Student: The target is a DUF2867 domain-containing protein from the FCB group.

Target sequence: MSSTEEAAPSTKPSVDEWLPHFDVESAHQITIEAPNQTVYDATRGLYLSDSRIIRCLFRLRGLPTSALNLEGLNQLHFKPLVEEPPNRYVLGLAGQFWTPSGHLLDFDPKGLQSLDPPGFAKAIWSFEIEAVTSASGVFRTMTRVHCADEGARRSFRRYWRFIGPFSGLIRRRMLHLIKKSAERAGHE

Starting binder: SREEIRELIRFMRGRQREYERYIASLLAKREASGGGDADVNDDIAYARNAHAFIMRSLRKLLRLLAQ

Tutor: Every structure and binding effect we discuss is computed rather than measured.

Student: The first mutant is E4M+Y22F. Binder E4 rests against target I53, and Y22 against target R161. Beneficial, detrimental or neutral?

Tutor: Detrimental, by prediction. F22 keeps its contact, but M4 only grazes target R173, and binder L8 loses target C56 and L57. That end of the first helix may sit less snugly.

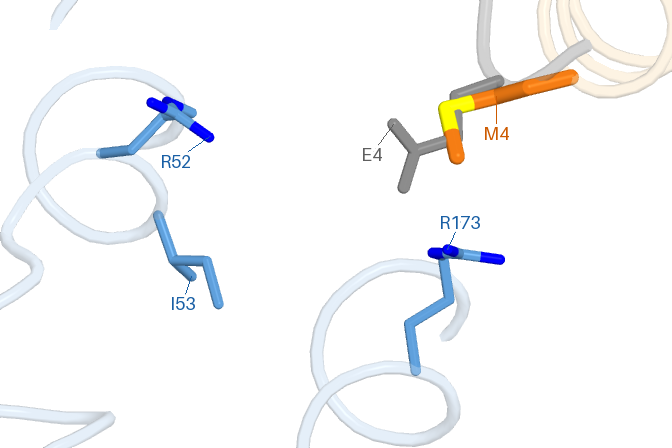
E4M near target R52, I53 and R173, with the old side chain gray, the new one orange and target residues blue. The close-ups each come from a single predicted structure, whose polar contacts are dashed; the text counts only contacts that most of the models share.

Student: In E7I+F11T+D42K, E7 brushes target I53, F11 covers P165, F166 and L169, and D42 brushes R158. Does it bind more or less avidly?

Tutor: About equally, in the model. I7 has no lasting contact and T11 just reaches target F166. However, K42 lies along target R158, which gains a salt bridge from binder D39, perhaps offsetting the lost ring.

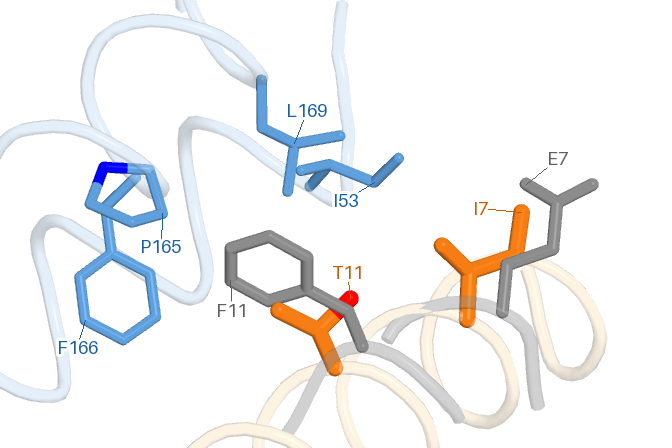
F11T and E7I near target I53, P165, F166 and L169.

Student: L8 meets target C56 and L57, D43 pairs with R158, and A50 touches F162. Does L8F+D43E+A50L improve or spoil binding?

Tutor: It is predicted to spoil it badly, leaving no reliable bound arrangement. All three side chains grow, so crowding is plausible, but no single change can be blamed.

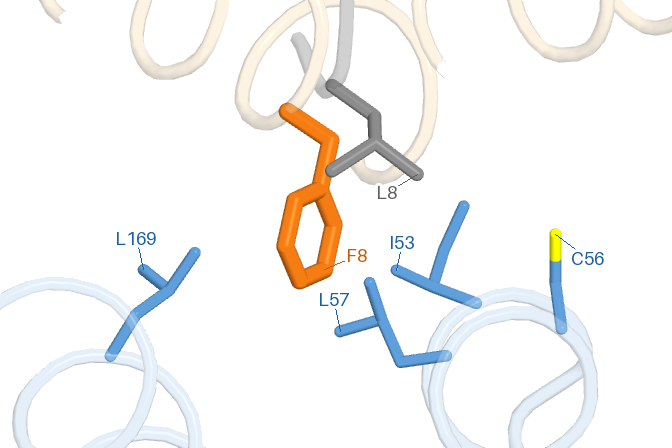
L8F near target I53, C56, L57 and L169.

Student: L8Y+D39Q+A50M revisits two of those sites, plus D39, which forms a salt bridge with target R154. What does it do?

Tutor: It weakens predicted binding. Y8 moves to target I53 and L169, M50 stays on F162, and Q39 hydrogen-bonds to R154. Binder D42 gains a salt bridge to target R158, apparently too little to repay losing D39's charge and L8's fit.

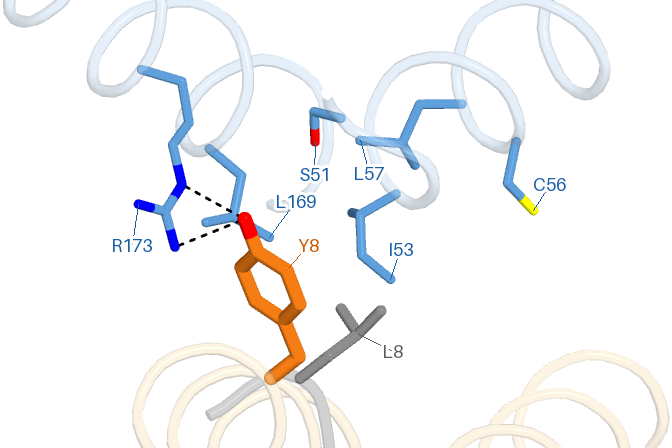
L8Y near target I53, C56, L57, L169 and R173.

Student: F53 lies against target L60 and F162. How would you label F53W?

Tutor: Beneficial, as computed, so it becomes the baseline. W53 keeps target F162 and reaches F166. Its larger ring probably covers this hydrophobic patch more fully.

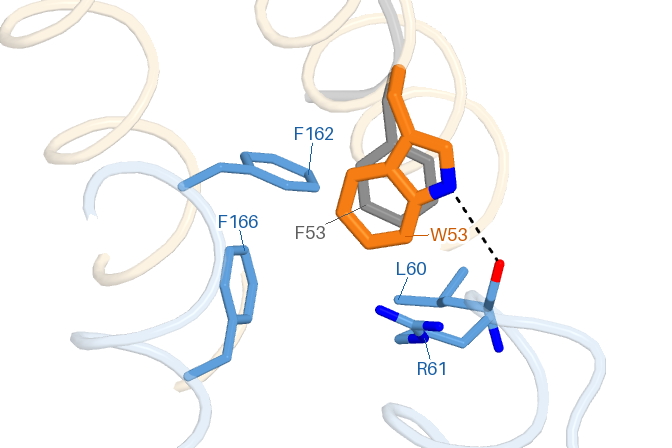
F53W near target L60, R61, F162 and F166.

Student: F11 covers target P165, F166 and L169, while Y19 touches F162 and hydrogen-bonds to its backbone. Is F11P+Y19R more or less avid?

Tutor: Far less, the prediction says, with no dependable placement. Proline may disrupt the first helix, and arginine brings positive charge near target R161. Either could be responsible.

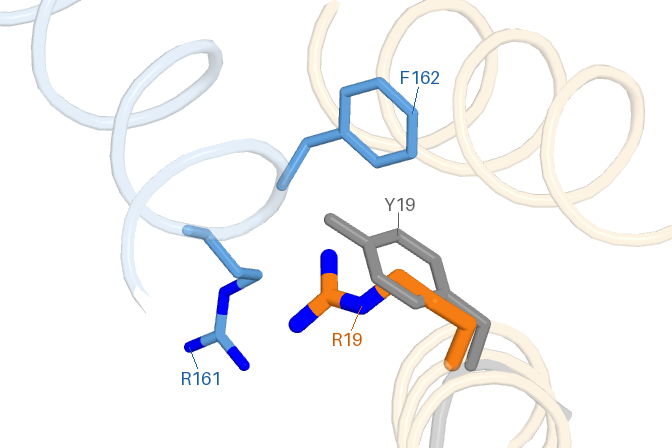
Y19R, overlaid on the earlier design's pose, near target R161 and F162.

Student: Y22 leans on target R161. Does Y22H help or hurt?

Tutor: It seems to do neither in the model. H22 still lies against R161 and hydrogen-bonds to it. Binder E18 gains a salt bridge to that arginine, while binder R15 loses a hydrogen bond to its backbone, so the differences may cancel.

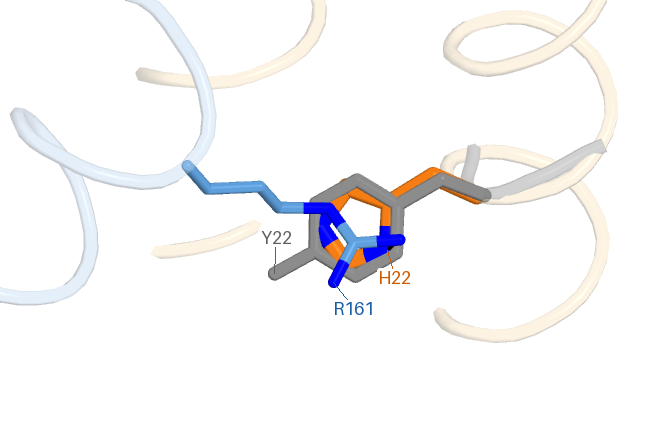
Y22H beside target R161.

Student: In the baseline, E7 pairs with target R173, Y22 touches R161, and D43 pairs with R158. What does E7I+Y22F+D43L do?

Tutor: It greatly weakens predicted binding, and no convincing complex emerges. Removing two acidic partners of target arginines is a likely cause. E7I appeared earlier in a neutral mutant, which casts more suspicion on D43L, though E7 had no salt bridge then.

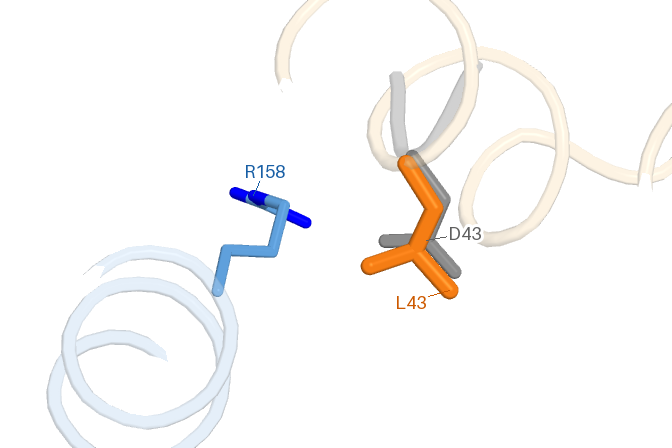
D43L, overlaid on the earlier design's pose, beside target R158.

Student: Y22 rests on target R161, and D42 only skims R158. Which label fits Y22F+D42A?

Tutor: Beneficial, by prediction, and both changes join the baseline. Their own contacts hardly alter, but binder R15 gains target F166 and E18 pairs with target R161. Alanine may steady the second helix, although neither change is isolated.

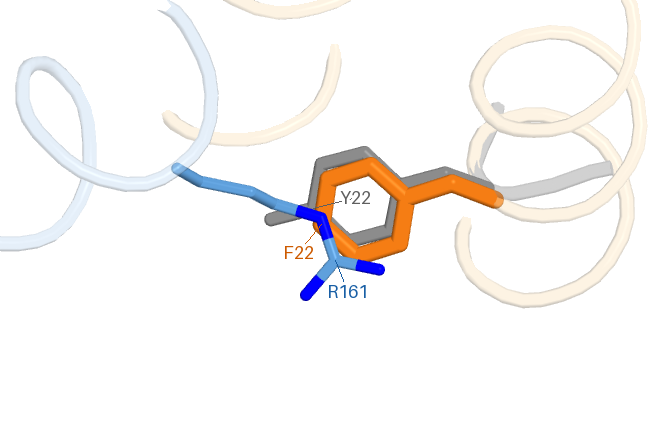
Y22F beside target R161.

Student: F11 spans target P165, F166 and L169, A50 touches F162, and K60 touches the target's L60. Is F11V+A50G+K60R more or less avid?

Tutor: Much less, as modelled. R60 keeps its contact, but V11 scarcely reaches target F166 and G50 scarcely reaches F162. Thinner hydrophobic cover and a helix loosened by glycine may add up. Shrinking F11 need not explain it alone, since the F11T mutant held steady.

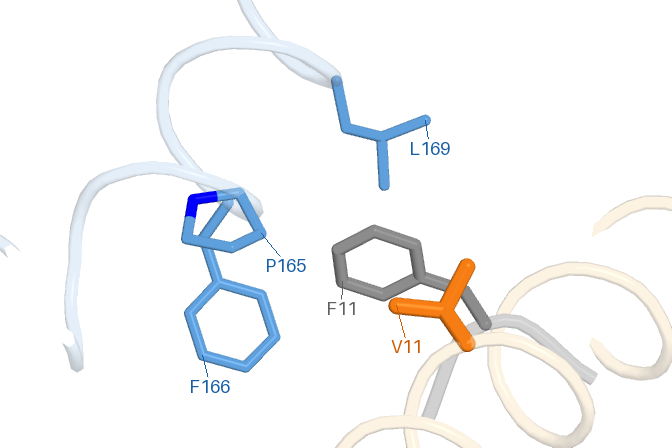
F11V near target P165, F166 and L169.

Student: E7 touches target I53 and pairs with R173, A50 meets F162, and W53 spans L60, R61, F162 and F166. Does E7D+A50Y+W53V improve or spoil things?

Tutor: It spoils predicted binding severely. D7 loses its partners and V53 keeps only slight contact with target L60. Y50 reaches target F162 and I163, and neighboring contacts rearrange, but that apparently cannot replace the tryptophan and the salt bridge.

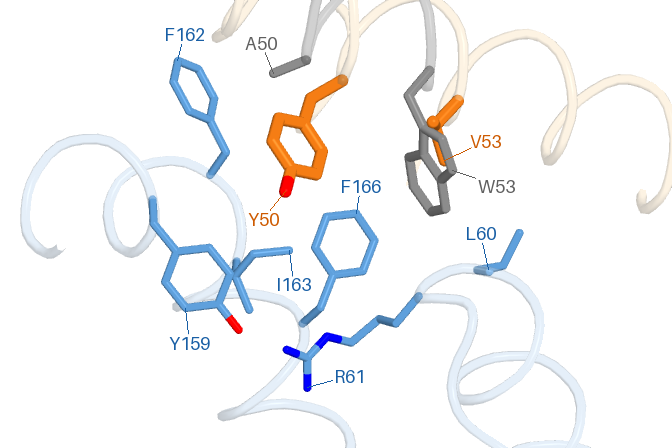
W53V and A50Y near target L60, R61, Y159, F162, I163 and F166.

Student: A47 has no consistent contact with the target. What does A47S do?

Tutor: Nothing notable; computed binding holds steady. Serine also stays clear, which probably explains the tolerance. Target R161 gains contact with binder Y19 and loses its salt bridge with E18.

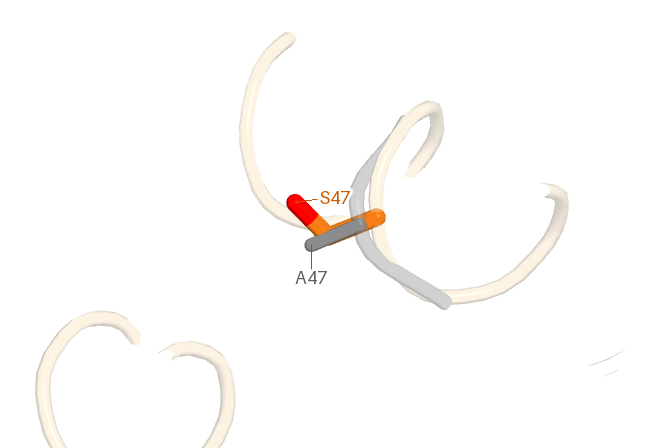
A47S, with no target residue close enough to be drawn.

Student: E18 pairs with target R161, and F22 lies against it. Is E18Y+F22Y beneficial, detrimental or neutral?

Tutor: Neutral, by prediction, so the baseline stands. Both tyrosines lie against R161 and hydrogen-bond to it, seemingly a fair trade for the salt bridge. Binder L8 also loses target C56.

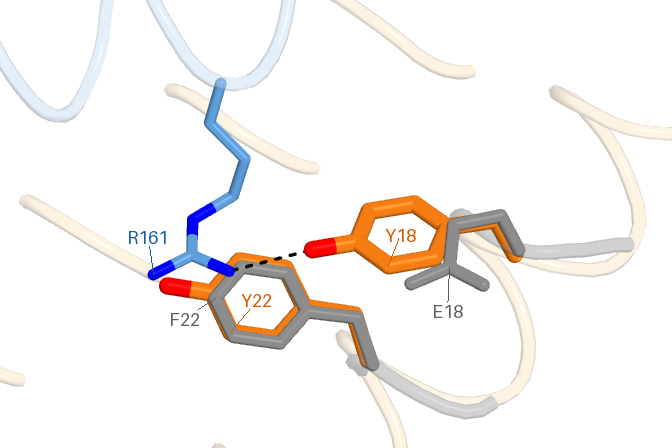
E18Y and F22Y beside target R161.

Student: E4 touches target R52 and I53 and pairs with R173, A42 skims R158, and L61 meets L60. How avidly does E4S+A42E+L61Y bind?

Tutor: Far less avidly in the model, and the binder shifts. E42 gains a salt bridge to target R158, but S4 loses contact and Y61 only grazes target C56. Binder L8 loses target C56 and L57, and W53 loses R61. One new charge pair seems unable to offset that much lost packing.

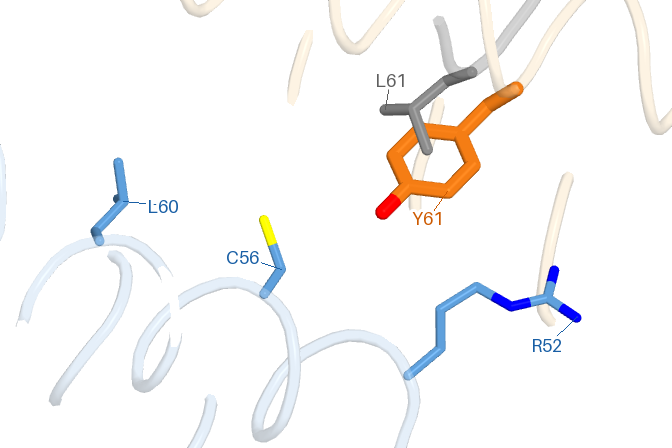
L61Y near target R52, C56 and L60.

Student: M12 touches target F166, while E18 and F22 engage R161. Does M12F+E18Y+F22Y help or hurt?

Tutor: It improves predicted binding and becomes the baseline. The tyrosines hold target R161 as before, and F12 spans target L57, L60 and F166. Binder L8 gains target I53, though I54 loses F162. Because the tyrosine pair alone is neutral, M12F probably supplies the gain by linking hydrophobic residues on two target helices.

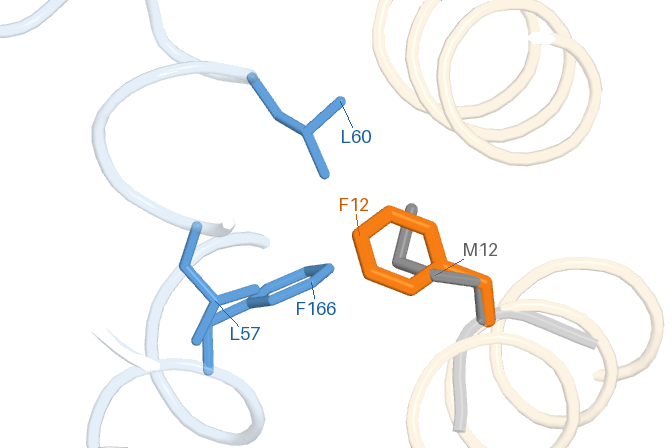
M12F near target L57, L60 and F166.

Student: E7 pairs with target R173, and Y22 touches and hydrogen-bonds to R161. What does E7W+Y22D do?

Tutor: It sharply weakens predicted binding. W7 finds target L169 but gives up the salt bridge. D22 makes no lasting contact, and binder Y18 stops lying against target R161. Aspartate has a suitable charge but is probably too short to stand in for a ring.

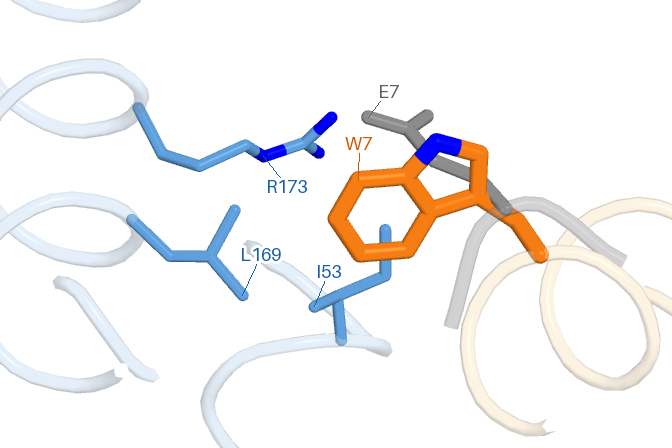
E7W near target I53, L169 and R173.

Student: L64 makes no stable contact with the target. What is the label for L64P?

Tutor: Neutral, as computed. P64 makes none either. Proline disturbs helices, but so near the chain's end it probably leaves the interface intact.

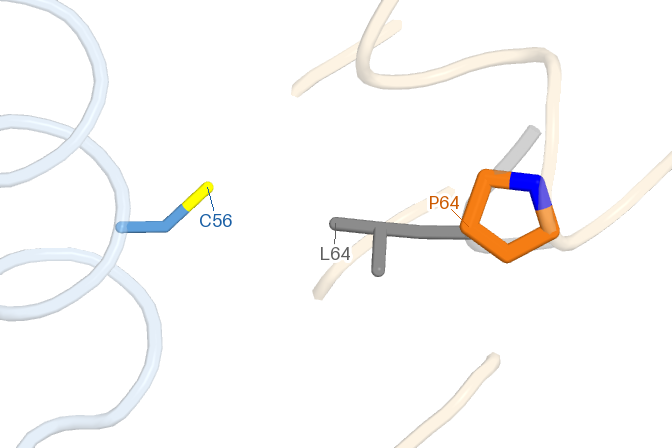
L64P near target C56.

Student: Which design is best overall?

Tutor: The one with M12F+E18Y+D42A+F53W, with position 22 back to tyrosine. It is predicted to bind far better than the start, through a confidently modelled interface.

Final binder: SREEIRELIRFFRGRQRYYERYIASLLAKREASGGGDADVNADIAYARNAHAWIMRSLRKLLRLLAQ

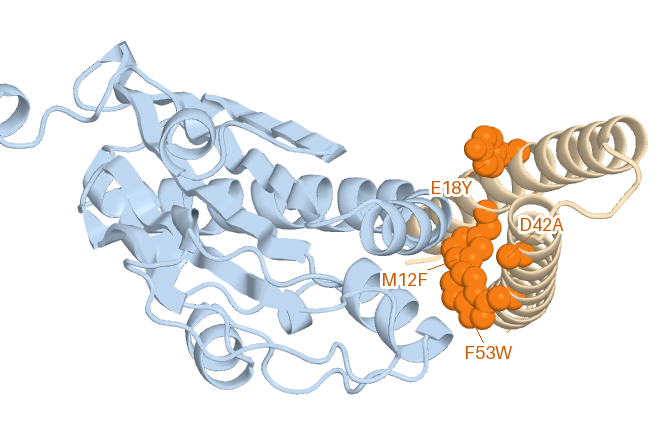
The final complex, with the target pale blue, the binder pale orange and side chains that differ from the start as orange spheres.

Student: What does this target want from a binder?

Tutor: The predictions favor large aromatics at binder positions 12 and 53, covering target L57, L60, F162 and F166. These have the clearest support. Around them sit the hydrophobic L8, F11 and L61, a small A50 against target F162, and Y19 hydrogen-bonding to that residue's backbone.

Target arginines border this patch. In the best model, acidic binder residues E7, D39 and D43 pair with target R173, R154 and R158 respectively, and Y46 lies along R158 and Y159. Target R161 accepts tyrosine, phenylalanine or histidine at binder position 22, and glutamate or tyrosine at 18.

The predictions disfavor mutants that enlarge positions 8 or 50, shrink W53, replace E4 or D43, shorten 22 to aspartate, or put proline or glycine within the contacting helical stretches. Those warnings come from combined changes, so each is less certain individually.